Nanobody design review: an Acidobacteriota C39 family peptidase

Target, a C39 family peptidase from Acidobacteriota, or possibly one domain of it: MPITTIQNVPLLPQPTDGVCWMKSAQMVYQWSQTSGNKGMKDPMSDSGFKTRYENNGDWWAGHNGILARTFNMKTHSSLSMDYDSLNKFMTKHGPVWTGLKKNWGGHNHGHVVVICGVADTGVLIHDPEPMNKGTAMWLTWDQINKAIKGITDADFQFLTAV

Starting nanobody, numbered sequentially along the chain: QVQLQESGGGLVQAGGSLRLSCAASGRNSEIPVMGWYRQAPGKERELVATITYLGRTKYADSVRGRFTIARDNAKNTVYLQMNSLNPEDTAVYYCNARRFSFGRGEEYDYWGQGTQVTVSS

Predicted structure:
């Protein structure tokens, strides 16, 4: 199966450890501006979320509907983590703001990354962690599926610009 | 810390109704997800319903159409309206409050002590 990567998704590191949700939204937003999408709003244009970001405020999985409404992002009730499903999904919707339990590299905490590529072995993510660097890396299907299942009762786990 | 206090349980005839309440207290006033679970004798605890801060709900198939979850964010209280009760609804009902943080914020998964619901035939 071919490797598919979405072009023009930046890697934006988080400057503080609580704001992965905002930096990941900014990555999707910047991609949307190069793709001609006019619908998604700049996450930094909302003064409340800008202030929360500047104060290292975290976000919560049960409140993702508020993010989607405020940033005019699309919400998705399900997304299967396999090559065919994700490839079709990203072709239609672009990169995916993804809430998960980061459980690789010695971590064990709630986190947000952007899925921006797919191969027969797994997914490419842009991770705003570590602080001031970020990481672009491939996760295996086992890694991403375990991480996605690590969140229960999330309102919307997957958000897109289109 | 979040403390959960259930009320409203009791004995009811089949076909009847009950309304459970659960008040949350503590330092966290914006609880992202609240819900109800139940445990019948000899069975594992199972989901009944959950509700997010904005009011999005999820129900177990066995209660859909009969039970309604609602919350009052000003009072940090979640309710479960149970209609058309049958003996299979007999269980201890537990209130749940949880927060899953993206970042460094406090996470929690707190449970109440439970309230007994008994549906007689």
């Amino acid at each position: 199966m071919p490797i598919t990567t979405i072009q023009n998704v930046p890697l934006l590191p988080q400057p503080t450890d609580g704001v992965c949700w905002m930096k990941s939204a900014q990555m999707v937003y910047q991609w949307s501006q190069t793709s001609g999408n006019k619908g998604m709003k700049d996450p930094m244009s909302d003064s409340g979320f800008k202030t929360r970001y500047e104060n290292n405020g975290d976000w919560w999985a049960g409140h993702n509907g508020i993010l989607a409404r405020t940033f005019n992002m699309k919400t998705h009730s399900s997304l299967s983590m396999d090559y065919d499903s994700l490839n079709k999904f990203m072709t239609k919707h672009g990169p995916v703001w993804t809430g998960l339990k980061k459980n690789w590299g010695g971590h064990n905490h709630g986190h947000v990354v952007v899925i921006c590529g797919v191969a027969d072995t797994g997914v490419l993510i842009h991770d705003p962690e570590p602080m001031n660097k970020g990481t672009a890396m491939w996760l295996t299907w086992d890694q991403i599926n375990k991480a996605i299942k690590g969140i229960t009762d999330a309102d919307f786990q997957f958000l897109t610009a289109v | 810390q979040v403390q959960l206090q259930e009320s409203g349980g009791g004995l009811v005839q089949a076909g009847g109704s009950l309304r459970l309440s659960c008040a949350a207290s503590g330092r966290n006033s914006e609880i992202p997800v609240m819900g109800w679970y139940r445990q019948a004798p000899g069975k594992e605890r199972e989901l009944v319903a959950t509700i997010t801060y904005l009011g999005r709900t999820k129900y177990a198939d066995s209660v859909r159409g009969r039970f309604t979850i609602a919350r009052d964010n000003a009072k940090n209280t979640v309710y479960l309206q149970m209609n058309s009760l049958n003996p299979e609804d007999t269980a201890v009902y537990y209130c749940n409050a949880r927060r899953f943080s993206f970042g460094r914020g406090e996470e929690y998964d707190y449970w109440g002590q439970g309230t007994q619901v008994t549906v007689s035939s």

All structures were modelled and all binding effects predicted from them; nothing was measured.

Mutant 1. With F100S, S101M and F102E in CDR3, computed binding fell sharply. The binder's Phe100 and Phe102 had formed backbone hydrogen bonds with the target's Ala61 and Trp59, and Phe102 lay against a largely nonpolar patch including Trp97, Val112 and Ile151. Ser101 had hydrogen-bonded to the target's Asp58. The mutant had no reliable pose. Trading two rings for a hydroxyl and a charge probably suited this surface poorly, though the edits were not separated.

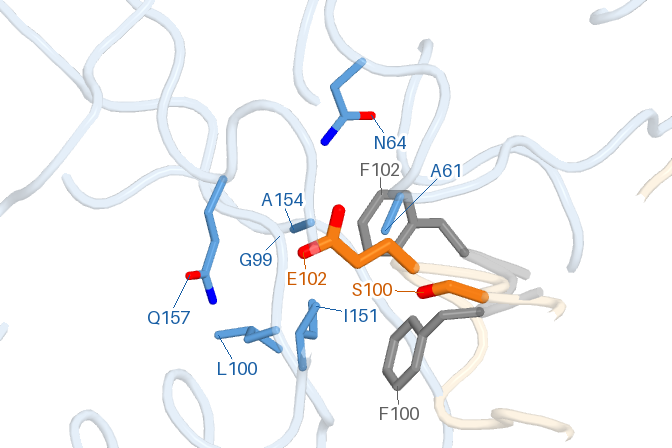
F102E and F100S overlaid on the earlier pose near the target's Ala61, Gly99 and Ile151, with old side chains gray, new ones orange and target residues blue. These views use one predicted model apiece and draw its polar contacts as dashes; the discussion ignores those that don't recur across predictions.

Mutant 2. Y53S, in CDR2, lowered the predicted affinity. The tyrosine had rested against the target's His63, and without it the model could not place the binder with confidence. Serine is probably too short to replace the contact between the two rings.

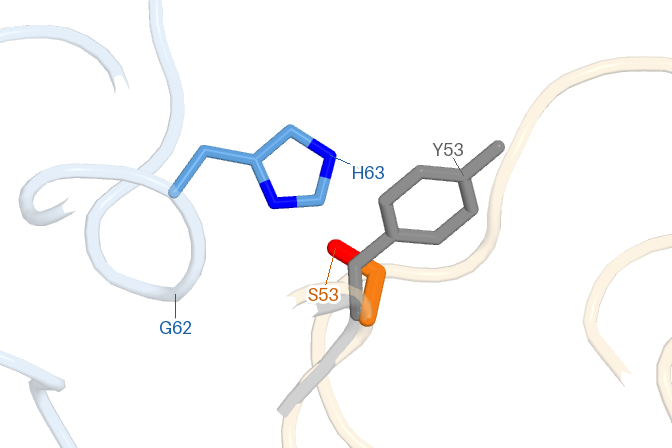
Y53S overlaid on the earlier pose, beside the target's Gly62 and His63.

Mutant 3. T52S and L54Y in CDR2, together with G105S in CDR3, came out behind in the prediction. The binder's Thr52 had touched the target's Asp155, Leu54 had fitted against Gly65 and Ile66 in a target helix, and the Gly105 backbone had hydrogen-bonded to Asp58. No dependable pose emerged. A lost methyl group, a bulkier residue against the helix or a less flexible loop could each have contributed.

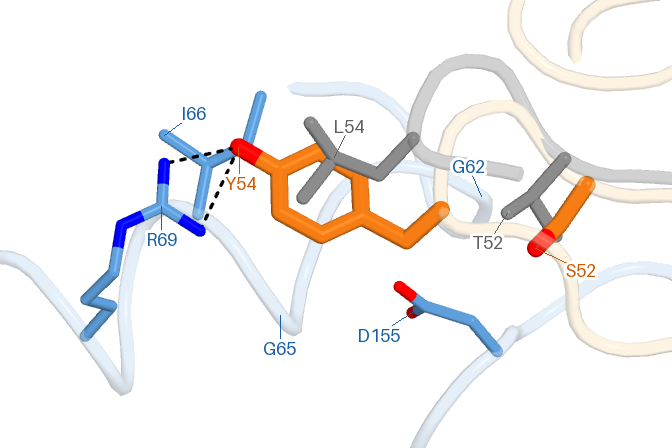
L54Y and T52S with the target's Gly65, Ile66, Arg69 and Asp155.

Mutant 4. Combining P32L in CDR1 with S101M and F102E made the nanobody far less likely to bind, by the model. Pro32 had nestled against the target's Trp60, Gly62 and His63, and the new arrangement was uncertain. Although Phe100 was kept this time, the mutant again gave up the serine hydroxyl beside Asp58 and put a carboxylate in place of Phe102. That shared pair was suspect, but the proline edit may also have mattered.

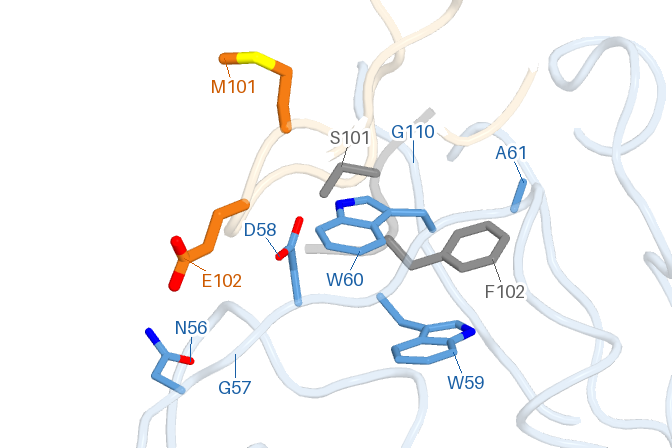
F102E and S101M overlaid on the earlier pose, near the target's Asp58, Trp59, Trp60 and Ala61.

Mutant 5. R56L in CDR2, with S101R and G103L in CDR3, was predicted to bind much more weakly. The binder's Arg56 had formed a salt bridge with the target's Asp155, and Gly103 had bonded backbone to backbone with the target's Gly110. Leucine cannot form that salt bridge, and larger residues at 101 and 103 may have crowded the loop. With no trustworthy pose, the cause remained open.

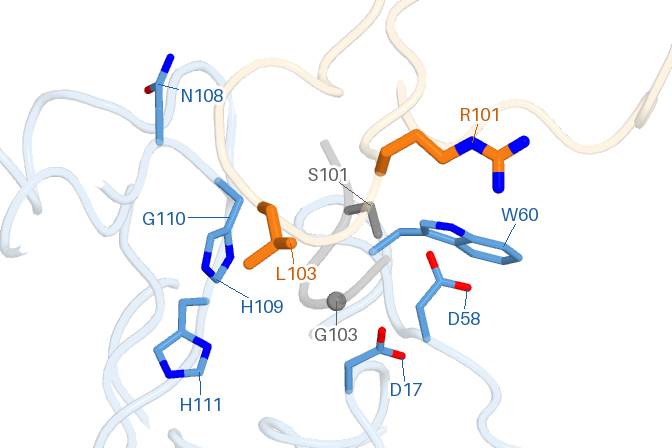
G103L and S101R overlaid on the earlier pose, near the target's Asp58, Trp60, His109 and Gly110.

Mutant 6. R56Q alone left computed binding about where it was. The arginine's salt bridge to the target's Asp155 and its contact with Phe156 disappeared, and the glutamine only grazed Gly62, His63 and Asp155. The salt bridge therefore seemed dispensable, perhaps because water competes well for charges at the edge of an interface.

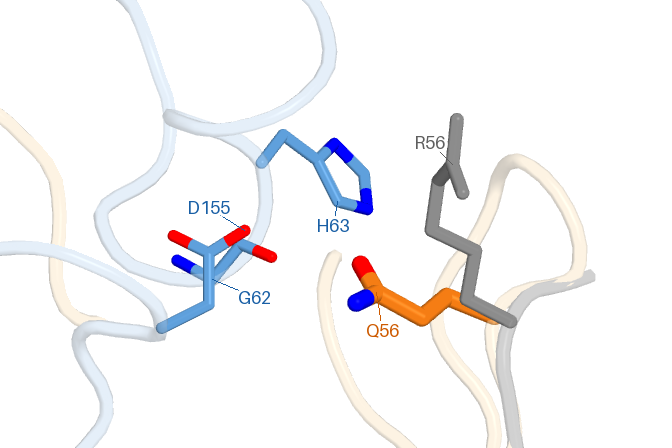
R56Q with the old binder overlaid on the new pose, near the target's Gly62, His63 and Asp155.

Mutant 7. R56K raised the predicted affinity, and this mutant became the best design so far. Lysine stayed against the target's Asp155 and Phe156, but replaced the salt bridge with hydrogen bonds to Ser77 and the Asp155 backbone. Elsewhere, the binder's Phe102 lost contact with the target's Trp97. Since arginine and lysine carry the same charge, the gain probably came from a better fit of the smaller amino tip.

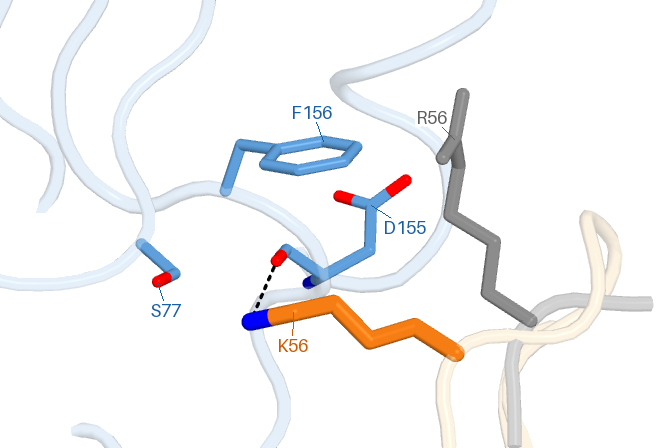
R56K with the target's Ser77, Asp155 and Phe156.

Mutant 8. On the design carrying Lys56, I31V and P32I in CDR1 and G105Y in CDR3 drove computed binding far down. Ile31 had only brushed the target's His63, whereas Pro32 had sat against Trp60 and His63, and Gly105 had bonded to Asp58. The pose became unreliable. Proline and glycine both have unusual backbone preferences, so replacing them may have reshaped both loops.

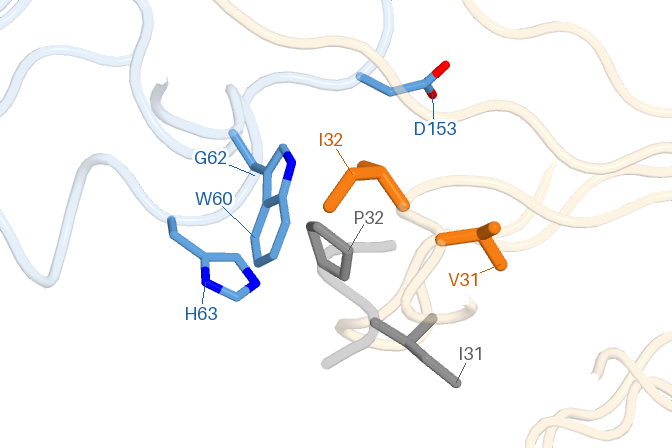
P32I and I31V near the target's Trp60, Gly62, His63 and Asp153.

Mutant 9. The CDR3 edits S101Y, R104Y and E106L finished far behind the best design so far in the prediction. There, Arg104 had lain against the target's Asp17, hydrogen-bonded to His109 and formed a salt bridge with Glu129; Ser101 had bonded to Asp58, and Glu106 had no stable partner. The model found no convincing placement. Three large, less polar replacements may have been a poor match for this acidic part of the target.

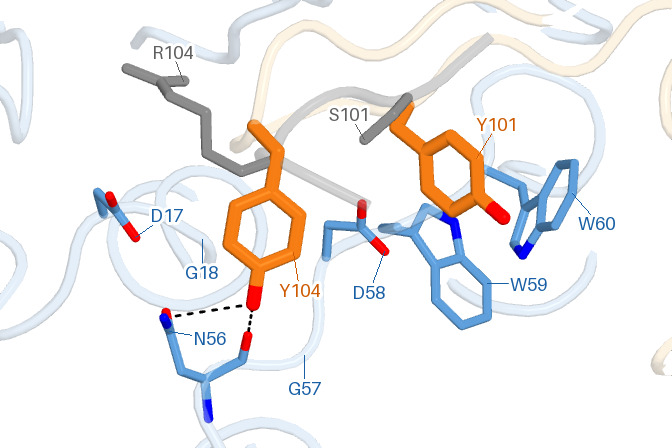
R104Y and S101Y near the target's Asp17, Asn56, Asp58 and Trp60.

Mutant 10. Predicted affinity was much lower with T52R and Y53L in CDR2 and R104Q in CDR3. The edits replaced the threonine beside the target's Asp155, the ring against His63 and the charge that had paired with Glu129. An arginine near aspartates might look favorable, but no settled pose showed such a pairing, and the loss could not be assigned to one edit.

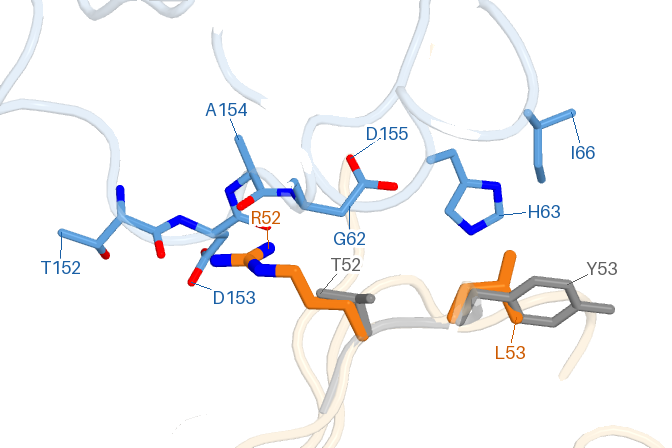
T52R and Y53L overlaid on the earlier pose, near the target's His63, Ile66, Asp153 and Asp155.

Mutant 11. P32G by itself made binding far less likely, by the model, and left the pose uncertain. Glycine removed the ring that had lain against the target's Trp60 and His63, and it also allows much more backbone motion. Leucine and isoleucine had appeared here only in losing combinations, which was consistent with a need for proline's particular shape and rigidity.

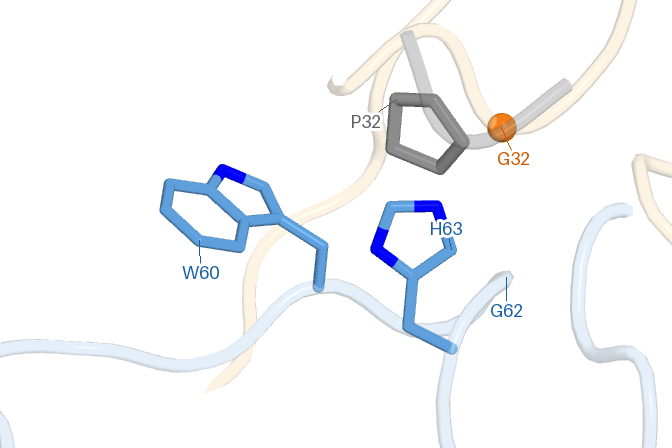
P32G beside the target's Trp60, Gly62 and His63.

Mutant 12. The single edit G105L was predicted to weaken binding greatly. Gly105 had reached the target's Asp58 through its backbone, a bond that leucine could in principle also make, yet the mutant had no credible pose. The loop probably needed either the room or the backbone angles that glycine permits. The losses in mutants carrying serine or tyrosine here fitted that reading.

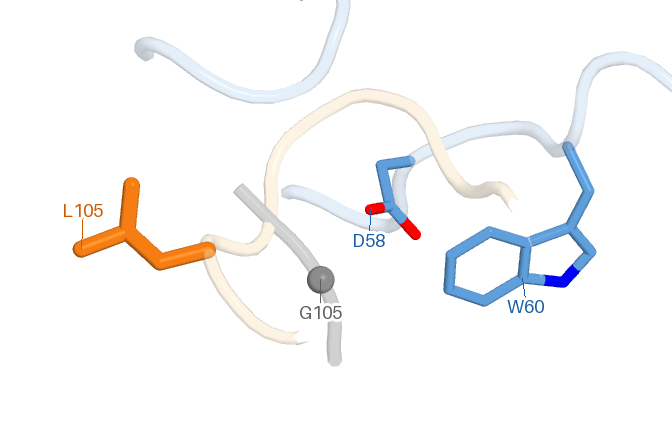
G105L overlaid on the earlier pose, beside the target's Asp58 and Trp60.

Mutant 13. T52R, L54Q and S101Y together brought a steep drop in computed binding. They introduced a long charged residue where threonine had met the target's Asp155, an amide where leucine had met Gly65 and Ile66, and a large ring where serine had bonded to Asp58. Each was a plausible mismatch, but the model gave no firm pose to distinguish among them.

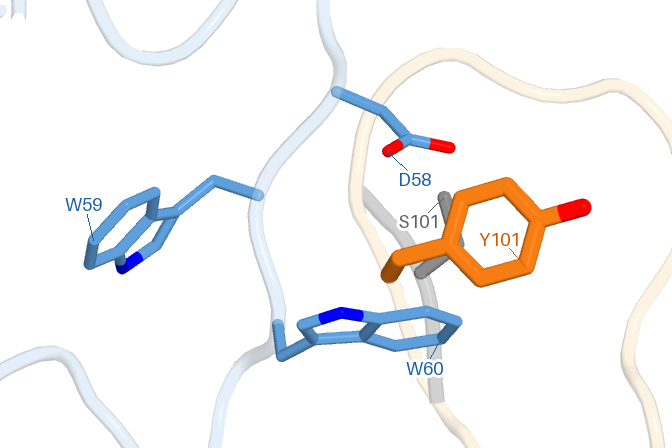
S101Y beside the target's Asp58, Trp59 and Trp60.

Mutant 14. With T52F, predicted affinity was much higher, and the edit joined Lys56 in the best design so far. Threonine had touched only the target's Asp155, while phenylalanine spread across Gly62, Asp153, Ala154 and Asp155. The binder's Phe102 also regained contact with the target's Trp97. Despite the nearby acids, this site appeared to favor a flat ring covering backbone and small side chains, something neither serine nor arginine would supply.

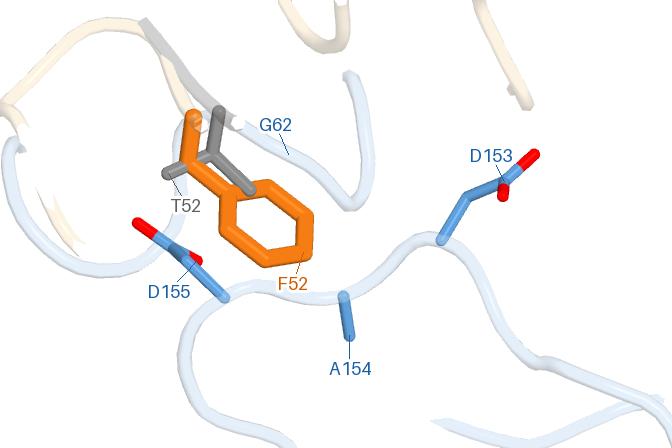
T52F with the target's Gly62, Asp153, Ala154 and Asp155.

Mutant 15. Adding R98V, S101N and F102L in CDR3 sent computed binding down. Val98 still touched the target's Asp153 but could not keep arginine's salt bridge. Asn101 lay against Asp58 and Trp60 without serine's hydrogen bond. Leu102 retained the backbone bond to Trp59 but no longer reached Trp97, Gly99, Gly110, His111 or Ile151, suggesting that it underfilled the site. A new contact between the binder's Glu30 and the target's Trp60 evidently did not offset these combined losses.

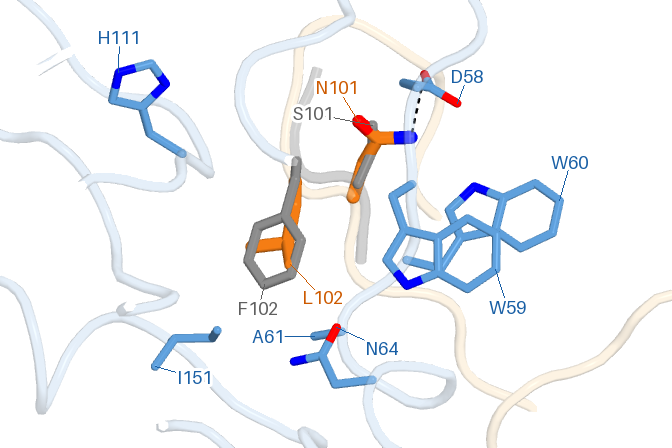
F102L and S101N near the target's Asp58, Trp59, Trp60, His111 and Ile151.

Mutant 16. V33K, in CDR1, made no clear difference to predicted affinity and was not kept. Valine had simply rested on the target's Asp153; lysine added a salt bridge to it and a hydrogen bond to the Thr152 backbone. The cost of removing water from a flexible charged side chain may have cancelled the benefit, especially as the binder's Arg98 already paired with Asp153.

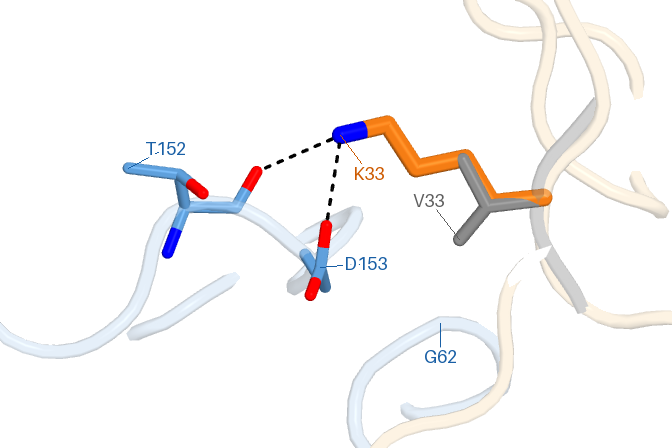
V33K with the target's Gly62, Thr152 and Asp153.

Mutant 17. E106R came out about level in the prediction, so the best design so far stayed as it was. Where glutamate had no lasting contact, arginine formed a salt bridge with the target's Asp58 and lay against Trp60. The binder's Gly103 and Arg104 gained hydrogen bonds to the target backbone, but Gly105 lost its bond to Asp58, Phe100 its side-chain contact with Ala61, and Phe102 its contact with Trp60. The loop seemed to have exchanged one set of interactions for another.

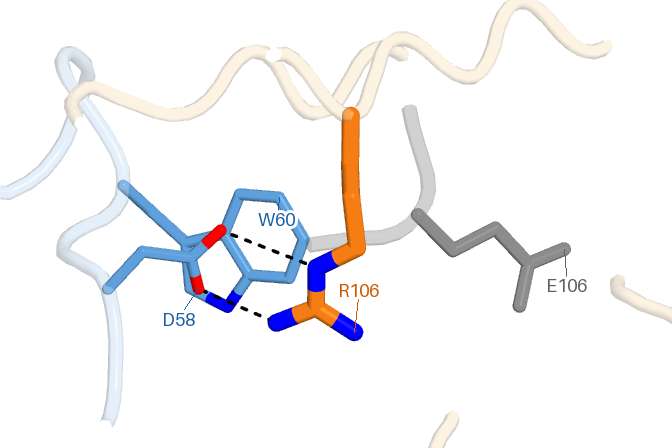
E106R beside the target's Asp58 and Trp60.

Mutant 18. K56N in CDR2, with R104H and E106R in CDR3, was predicted to bind more tightly, and all three edits were kept. Arg104 had by then been paired with the target's Asp17. His104 instead hydrogen-bonded to the target's Asp17, Gly18, Asn56 and Asp58, using both side-chain and backbone groups. Arg106 again engaged Asp58 and Trp60, although it came close to the like charge of the target's Arg52. The binder's Asn56 lost lysine's hydrogen bond and only skimmed Asp155 and Phe156, while Phe100 and Phe102 shed some packing. The compact histidine's bonding network was a plausible source of the gain, but it was never tested alone.

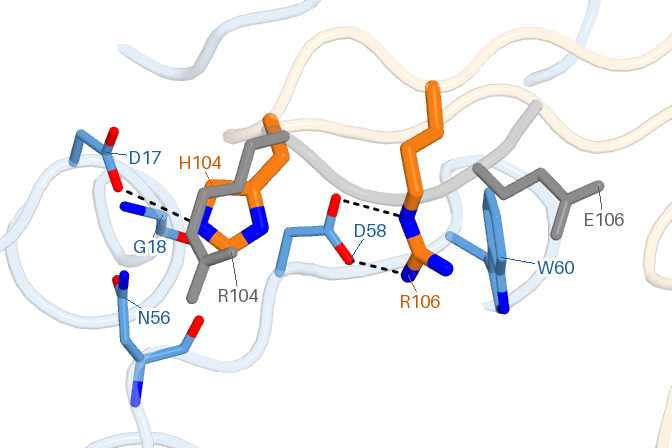
R104H and E106R with the target's Asp17, Gly18, Asn56, Asp58 and Trp60.

The best design overall was mutant 18, which differed from the start by T52F, R56N, R104H and E106R. It had a confidently modelled interface and a much higher predicted affinity than the starting nanobody.

Final sequence: QVQLQESGGGLVQAGGSLRLSCAASGRNSEIPVMGWYRQAPGKERELVATIFYLGNTKYADSVRGRFTIARDNAKNTVYLQMNSLNPEDTAVYYCNARRFSFGHGREYDYWGQGTQVTVSS

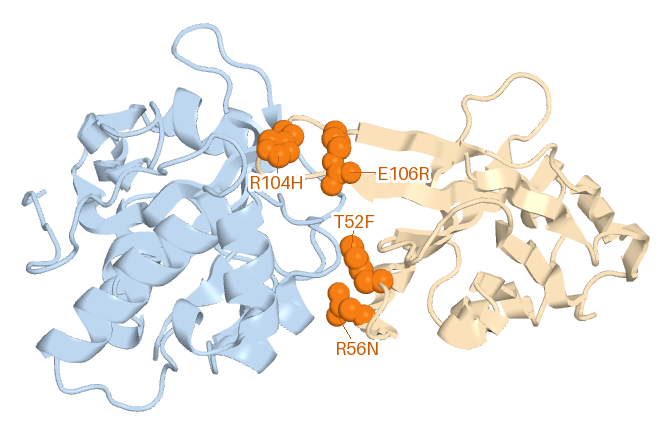
The final complex, with the target pale blue, the binder pale orange and the side chains that differ from the start as orange spheres.

The predictions favored a binder that grips the target's Asp58 to His63 loop and the stretch from Ile151 to Asp155. In CDR3, Phe100 and Phe102 supplied aromatic packing, with Phe102 reaching Trp97, Val112 and Ile151, and the loop's backbone bonded to Trp59, Ala61 and Gly110. Ser101 provided a small hydrogen-bonding group for Asp58, and Arg98 a positive partner for Asp153. Every mutant that changed these residues fell behind, although always with other edits present.

Single edits gave the firmest support for a flat aromatic ring at binder position 52, tyrosine at 53 against His63, proline at 32 and glycine at 105. Leu54 offered a nonpolar contact for the target's Ile66. His104 with Arg106 suited the polar region around Asp17 and Asp58, on the evidence of one combination. Position 56 tolerated several polar residues, with lysine the best of those tried alone.

The model disfavored shrinking the residues at 32 or 53 and adding bulk at 105, and combinations that put a charge at 52 or 102 or a large residue at 101 also fared badly. Extra salt bridges from 33 or 106 brought no predicted gain by themselves, so the results favored close fit and preserved loop shape over simply adding charge.